The target is a FabA-like domain protein from Prevotellaceae.

Target sequence: MKLKDNFYTIENATHDADNHVFDVRLNPSHAIYAAHFPDNPITPGACTLQMVGELTEEVAAKPLQLACAKNVKYLAPLTPMATPCPTFALNIRQETNSWLVKAEVKNGEQVFAKLSLVYE

Starting antibody Fv: VH: QVQLVQSGAEVKKPGASVKVSCKASGYTFTNSYMHWVRQAPGQGLEWMGTISLKSGKTNYAQKFQGRVSMTRDTSTSTVYMELSSLRYEDTAVYYCARALVWTYGGSTFTLGGALHYWGQGTLVTVSS VL: QSVLTQPASVSGSPGQSITISCTGTSSDVGGYIIFSWYQQHPGKAPKLMIYEVLFRASGVSSRFSGSKSGNTASLTISGLQAEDEADYYCFSIDTSGNKVFGGGTKLTVL

Predicted complex (target, then binder):
Amino acid sequence: MKLKDNFYTIENATHDADNHVFDVRLNPSHAIYAAHFPDNPITPGACTLQMVGELTEEVAAKPLQLACAKNVKYLAPLTPMATPCPTFALNIRQETNSWLVKAEVKNGEQVFAKLSLVYE
Amino acid sequence: QVQLVQSGAEVKKPGASVKVSCKASGYTFTNSYMHWVRQAPGQGLEWMGTISLKSGKTNYAQKFQGRVSMTRDTSTSTVYMELSSLRYEDTAVYYCARALVWTYGGSTFTLGGALHYWGQGTLVTVSS
Amino acid sequence: QSVLTQPASVSGSPGQSITISCTGTSSDVGGYIIFSWYQQHPGKAPKLMIYEVLFRASGVSSRFSGSKSGNTASLTISGLQAEDEADYYCFSIDTSGNKVFGGGTKLTVL
Repeated sequence: MKLKDNFYTIENATHDADNHVFDVRLNPSHAIYAAHFPDNPITPGACTLQMVGELTEEVAAKPLQLACAKNVKYLAPLTPMATPCPTFALNIRQETNSWLVKAEVKNGEQVFAKLSLVYE
Repeated sequence: QVQLVQSGAEVKKPGASVKVSCKASGYTFTNSYMHWVRQAPGQGLEWMGTISLKSGKTNYAQKFQGRVSMTRDTSTSTVYMELSSLRYEDTAVYYCARALVWTYGGSTFTLGGALHYWGQGTLVTVSS
Repeated sequence: QSVLTQPASVSGSPGQSITISCTGTSSDVGGYIIFSWYQQHPGKAPKLMIYEVLFRASGVSSRFSGSKSGNTASLTISGLQAEDEADYYCFSIDTSGNKVFGGGTKLTVL
């Protein structure tokens, strides 16, 4: 099941070599927020992880499967009320049948997550 | 350290009600969510519902709508689950389980729908 | 209704690796995104092993790992030990907010 156009929408995308920057808008009315923490909607880490995979698929133009999560750190709570439009900055390098992805989820100078992933 | 201590085992007749308590000790009571999960003998885990300890808002599994009531008493750090119109198939161990809430900053952490701390369980037996 | 399907049992020998699957059905409207895994020894309360698909809970051996592909989450136990013999449950929240446990998997270490 995709989160794109349901949990979030892409408002802007720029692509330069291996670097891909997506400005996304979170949907604060999404049932995941109510179900996860109804009094304090925080973006679940699993949703952030899936968004990075979906954005990587936009670049690869094909379905991908997460093969390995080398390093995943959630550094601050990403809330749709305080940060409705975070930036997902991805460095994507394709090797033999795999995609190496380093992602940073941020808003200006504030970093919410850093991920190092391998898709195939 | 967080501990959840539940009330003792109960024996009830069909049609009666049972109220199980779960007392939390440790850090902040009101910044978390309490879930109730039951397990019939030899069977799997079954989620019953969630209560916000901050607001008292509840979310019940459809199967239990109309029969379950979850409440909390912030002054005693205690959550209650009451199940009414008991049937033989309600015989189970009833667990409270607390979702963990952490402050982010410098360390790896995440908040999930995970049930991080569990009470010891309360056996409720429904028999005639 | 929301259903998470696990194999009823799996077995392995000490030192081997095993994987337990947890699959949501296509009848679930929003799919499953947030997964956690619980270990339960007989007569004991469940213990959280993996949360948010891939993170180990505090004190959980690095022999345990989690992953996800589509609506299927997987728990992998490497270097299987006798103490790993237990029941294992997945738990998820779908995009409609429904919370559900899988049916459980009994792991036997031979």

Every structure and binding effect described here is computed, and none has been measured.

The first candidate changes VH leucine 111 to phenylalanine and VL leucine 54 to glutamine (numbering runs sequentially along each chain). Leu111, in CDR-H3, only brushes target Phe37 and Ile42, while Leu54, in CDR-L2, rests against target Leu49, Ala69 and Val72. The predicted call on this pair: far worse. No reliable complex emerges, so there are no new contacts to inspect. A polar amide may suit that hydrophobic patch poorly, or the larger ring may crowd CDR-H3.

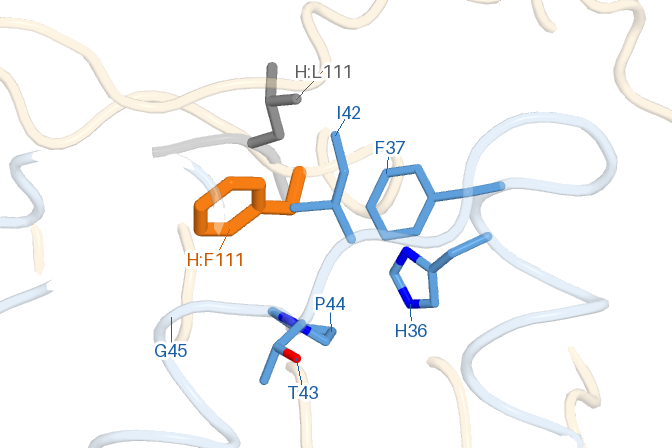
VH leucine 111 to phenylalanine, with the old side chain gray, the new one orange, and target residues, including Phe37 and Ile42, blue. Throughout, dashed lines are the polar contacts of just the one model drawn; the discussion ignores those that don't recur across predictions.

The starting design remains the template, meaning the best so far, and next receives VH threonine 108 to tyrosine, VH threonine 110 to leucine and VL glycine 30 to lysine. Neither threonine has a steady target contact, and Gly30 grazes target Met1. Carrying these substitutions, the binder is predicted to bind worse than the template. The new side chains gain nothing, while VH Tyr104 leaves target Ala76 and Pro77, and VL Leu54 leaves target Leu49. The added bulk may shift neighboring loops.

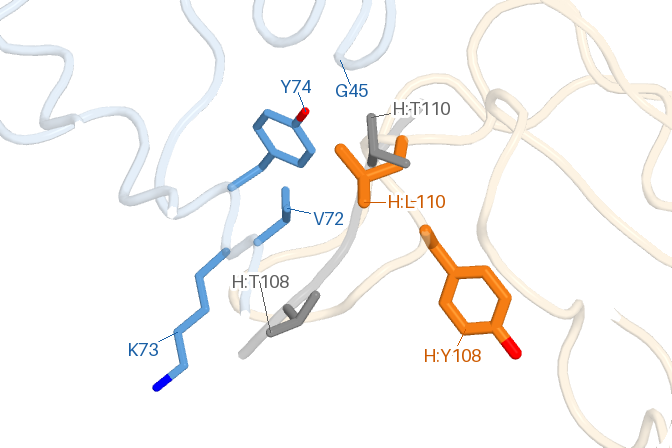
VH threonine 110 to leucine and threonine 108 to tyrosine, with target Val72, Lys73 and Tyr74.

Another candidate combines VH tyrosine 33 to alanine, VH leucine 100 to isoleucine and VL glutamate 52 to proline. Tyr33 lies against target Phe37 and Pro38 and hydrogen-bonds to the Asp39 backbone. Glu52 bonds to the backbone of target Gly45 and Ala46, and Leu100 has no lasting contact. Given these changes, expected binding is greatly diminished. The complex cannot be placed with confidence, plausibly because both chains give up hydrogen-bonding side chains at once.

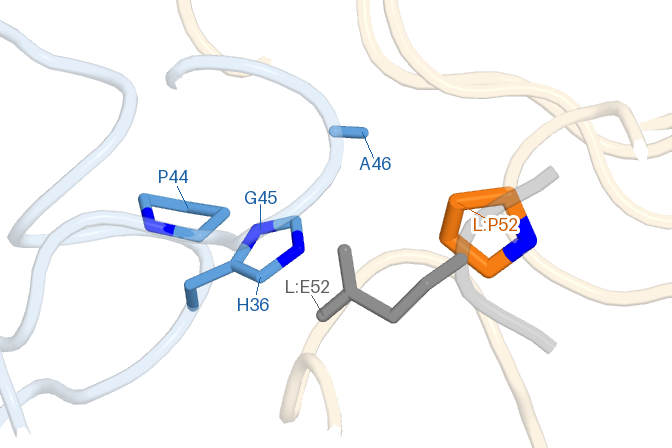
VL glutamate 52 to proline, with target His36, Pro44, Gly45 and Ala46.

Changing VH serine 52 to proline replaces a CDR-H2 residue that hydrogen-bonds to target Asp39. What happens to predicted binding is that it stays about level, and the template is kept. Proline only skims Asp39, and VH Tyr33 loses its bond to that residue's backbone. These bonds seem dispensable here, perhaps because water can replace them.

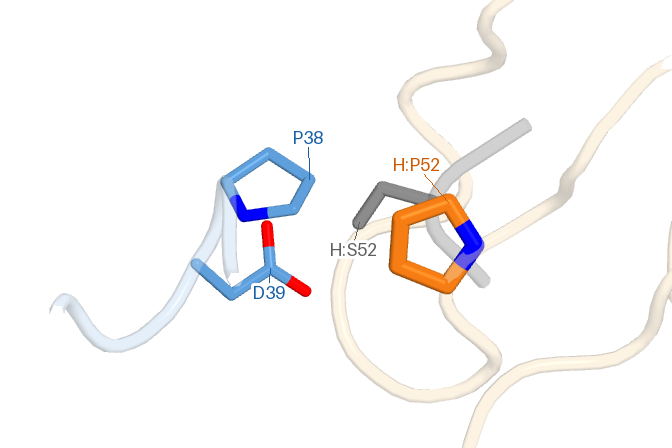
VH serine 52 to proline, with target Pro38 and Asp39.

Next come VH tyrosine 33 to tryptophan, VH serine 52 to lysine and VL isoleucine 34 to phenylalanine. The VH pair engages the target loop spanning Phe37 to Asp39, and Ile34, in CDR-L1, sits against target Pro44 and Ala46. With these in place, modelled binding is much weaker than the template's. No dependable bound arrangement appears. Every replacement is larger, so crowding is plausible, though none can be blamed individually.

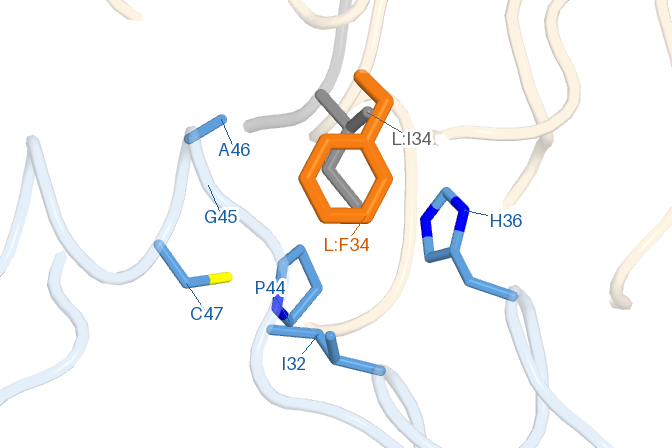
VL isoleucine 34 to phenylalanine, with target residues including His36, Pro44 and Ala46.

In CDR-L3, VL aspartate 94 to glycine removes a side chain from a position that scarcely reaches target Ile32. With this substitution, the binder likely ranks above the template, and it becomes the new template. Gly94 is just as marginal to Ile32, and VH Ser55 loses its bond to target Asp39, so the contacts don't explain the gain. Removing a charge near a hydrophobic surface, or loosening the loop, might help.

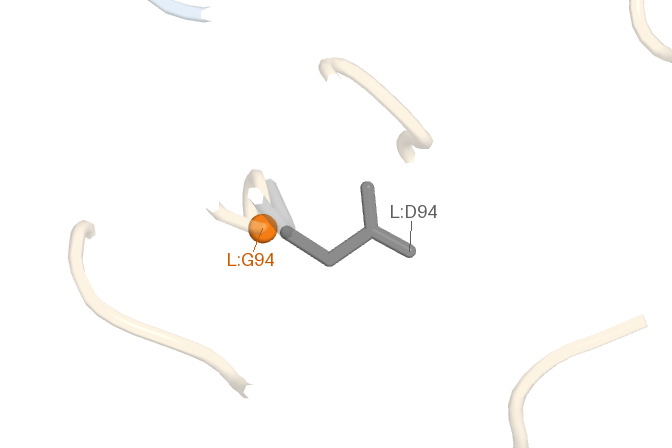
VL aspartate 94 to glycine, with no target residue near enough to draw.

On that background, a candidate makes VH tyrosine 104 to glutamine and VL isoleucine 93 to leucine. Tyr104 covers target Ala76 and Pro77, and Ile93 leans on target His36. The computed call: far worse. Gln104 holds no steady contact, and Leu93 meets target Ile32 instead of His36. Losing an aromatic ring against proline is a likely cost, although the altered fit at His36 could matter too.

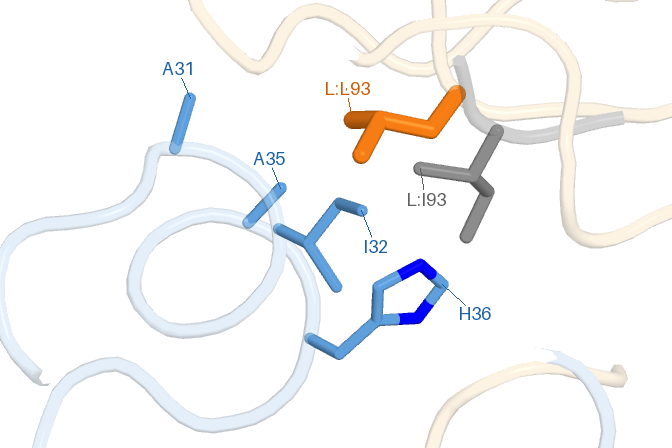
VL isoleucine 93 to leucine, with target Ala31, Ile32, Ala35 and His36.

The next pairing is VH serine 52 to aspartate with VL phenylalanine 55 to glycine. Ser52 bonds to target Asp39, and Phe55 lies across target Val72 and Tyr74. Carrying both, the binder is expected to bind far worse than the template. Asp52 puts a negative charge beside Asp39, and Gly55 no longer holds the target strand. Repulsion and lost hydrophobic burial could each contribute.

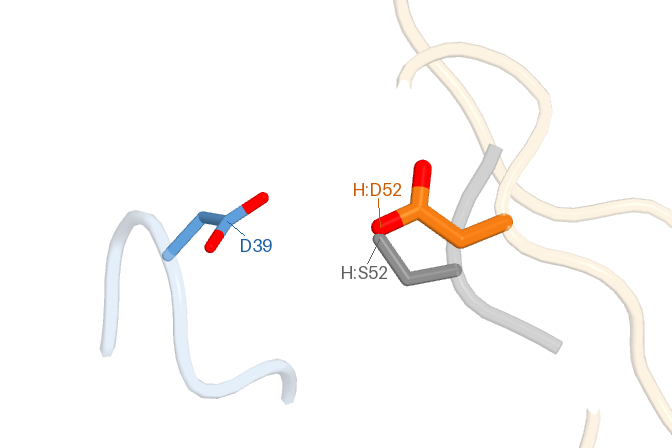
VH serine 52 to aspartate, with target Asp39.

A different candidate makes VL phenylalanine 55 to leucine and VL lysine 99 to glutamine. The ring contacts target Val72 and Tyr74, and the lysine bonds to the backbone of target Ala35. Given this pair, expected binding is improved, and both join the template. Leu55 keeps Tyr74, while Gln99 merely brushes Ala35. Elsewhere, VH Trp102 gains target Tyr74, VH Phe109 gains target Thr79, and VL Val53 gains target Leu49. A smaller hydrophobe may let its neighbors settle closer, but the credit cannot be divided.

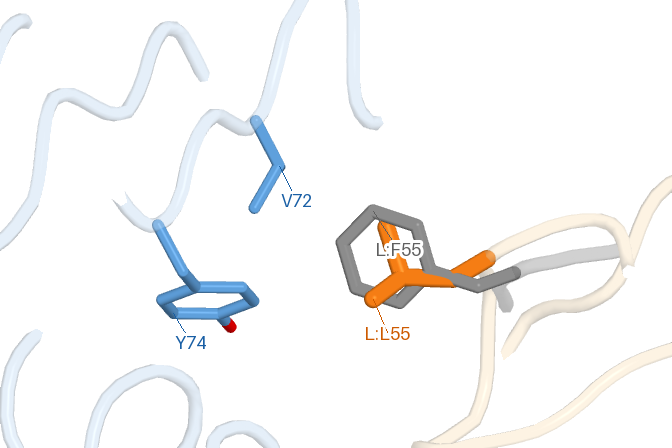
VL phenylalanine 55 to leucine, with target Val72 and Tyr74.

Now take VH phenylalanine 109 to lysine with VL glycine 94 to tyrosine. Phe109 nestles among target Asn40, Ile42, Pro77 and Thr79, whereas Gly94 hardly meets target Ile32. What happens to modelled binding is that it goes down. Lys109 only grazes target Tyr74, Tyr94 finds no stable partner, and the hydrogen bonds around target Asp39 rearrange. Vacating the phenylalanine's niche probably hurts, and losing the glycine may add to it.

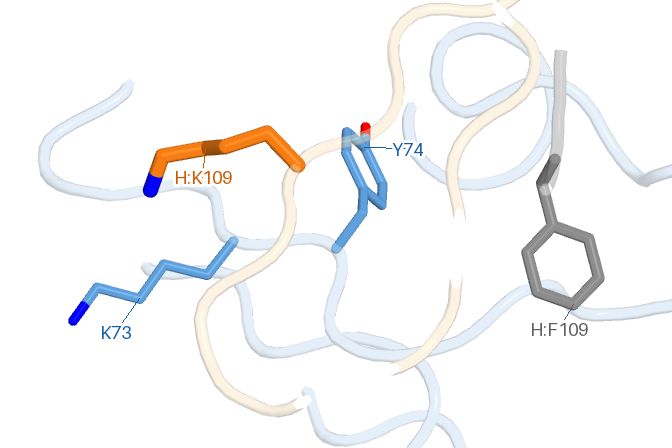
VH phenylalanine 109 to lysine, with the old binder overlaid on the new pose beside target Lys73 and Tyr74.

VL isoleucine 34 to valine alters a side chain touching target His36, Pro44 and Ala46. With valine in place, predicted binding is weaker than for the template. Val34 retains Pro44 and Ala46 but misses His36, and VH Tyr33 loses its bond to the target Asp39 backbone. Isoleucine's extra carbon appears to supply useful reach.

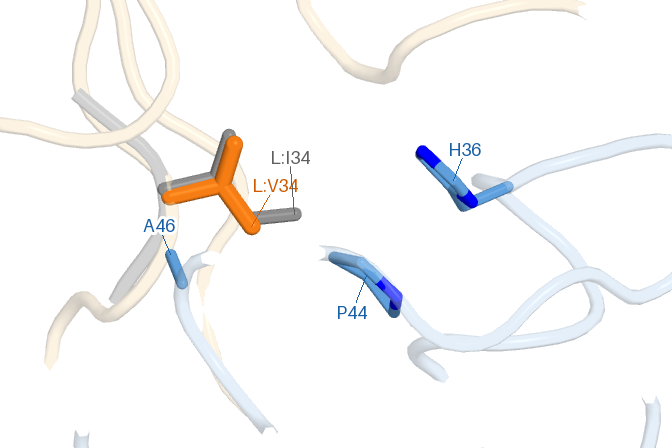
VL isoleucine 34 to valine, with target His36, Pro44 and Ala46.

VL glutamate 52 to glycine changes the CDR-L2 residue that rests on target Pro44 and bonds to the Gly45 and Ala46 backbone. With glycine there, the binder likely ranks far below the template. Only a faint touch on Ala46 remains, and VH Trp102 and Tyr104 also lose packing. The carboxylate probably caps exposed backbone amides at the start of a target helix, which neither glycine nor the earlier proline can do.

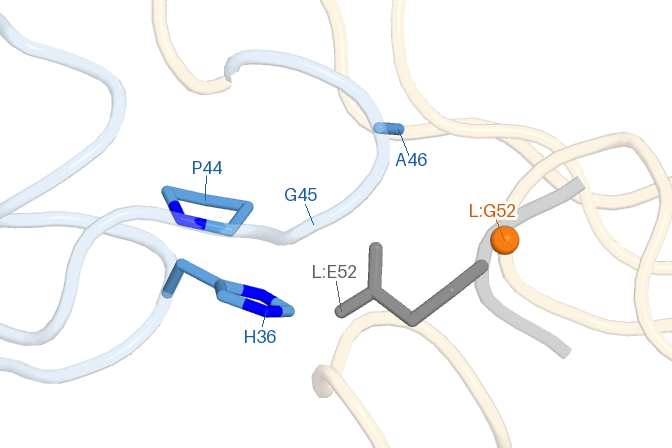
VL glutamate 52 to glycine, with target His36, Pro44, Gly45 and Ala46.

In CDR-H3, VH glycine 112 to arginine replaces a residue whose backbone bonds to target His36. Given arginine, expected binding is sharply diminished. Arg112 bonds to the target Ala35 backbone instead, while VH Phe109 loses target Thr79 and VH Thr110 loses target Phe37. The loop probably needs glycine's small size or flexibility to sit closely.

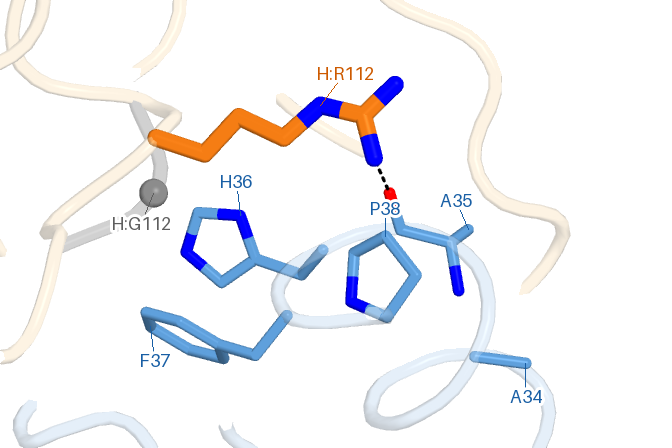
VH glycine 112 to arginine, with target residues including Ala35, His36 and Phe37.

Another candidate brings together VH serine 107 to asparagine, VL leucine 54 to valine and VL threonine 95 to glycine. Ser107 skims target Asn40, Leu54 contacts target Leu49 and Val72, and Thr95 sits against target Ile32. What happens to predicted binding is that it goes up, and all three are kept. Asn107 still only skims Asn40, Val54 adds target Ala69, and Gly95 lightly meets target Ala31 and Ala35. VL Ser67 gains a bond to the target Leu66 backbone. Smaller side chains may let VL seat more closely, though no substitution is tested alone.

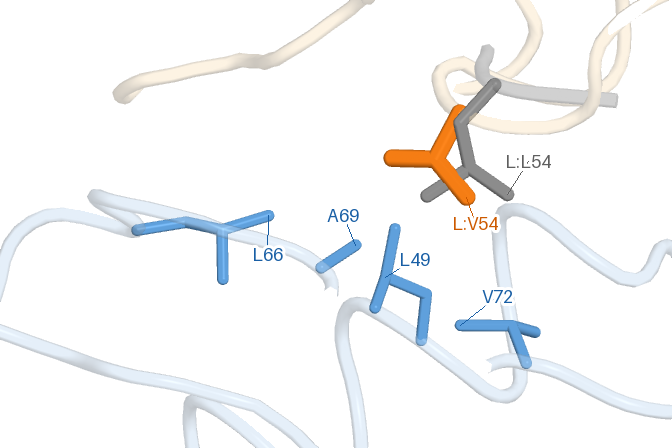
VL leucine 54 to valine, with target Leu49, Leu66, Ala69 and Val72.

That candidate is the overall best, with a confidently modelled interface and predicted binding far better than the start's. It carries VH Asn107 and VL Val54, Leu55, Gly94, Gly95 and Gln99.

Final sequence: VH: QVQLVQSGAEVKKPGASVKVSCKASGYTFTNSYMHWVRQAPGQGLEWMGTISLKSGKTNYAQKFQGRVSMTRDTSTSTVYMELSSLRYEDTAVYYCARALVWTYGGNTFTLGGALHYWGQGTLVTVSS VL: QSVLTQPASVSGSPGQSITISCTGTSSDVGGYIIFSWYQQHPGKAPKLMIYEVVLRASGVSSRFSGSKSGNTASLTISGLQAEDEADYYCFSIGGSGNQVFGGGTKLTVL

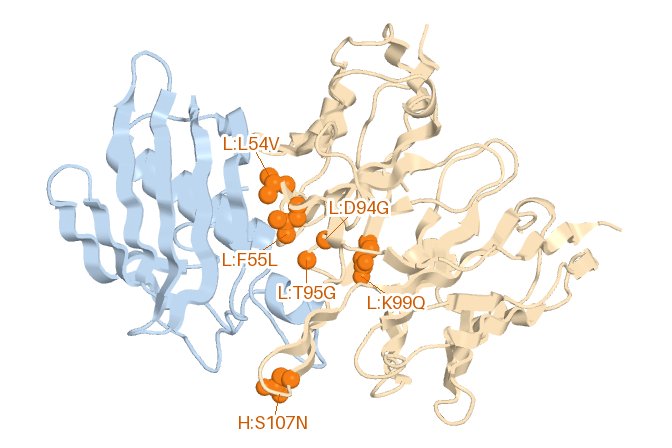
The whole final complex, with the target pale blue, the binder pale orange, and side chains that differ from the start as orange spheres.

For this target, the predictions most directly favor glutamate at VL 52 for the target Gly45 and Ala46 backbone, isoleucine at VL 34 to reach target His36, and glycine at VH 112 and VL 94. With less certainty, since the evidence comes from combined substitutions, they favor aromatics at VH 104 and 109 around target Pro77, tyrosine at VH 33 against target Phe37 and Asp39, and compact hydrophobes at VL 54 and 55 over target Leu49, Val72 and Tyr74.

Serine and proline both appear acceptable at VH 52, but candidates with a charge there rank poorly, and an acid faces target Asp39. The predictions also argue against adding bulk within CDR-H3, swapping its aromatics for polar residues, or stripping hydrophobic side chains from CDR-L2.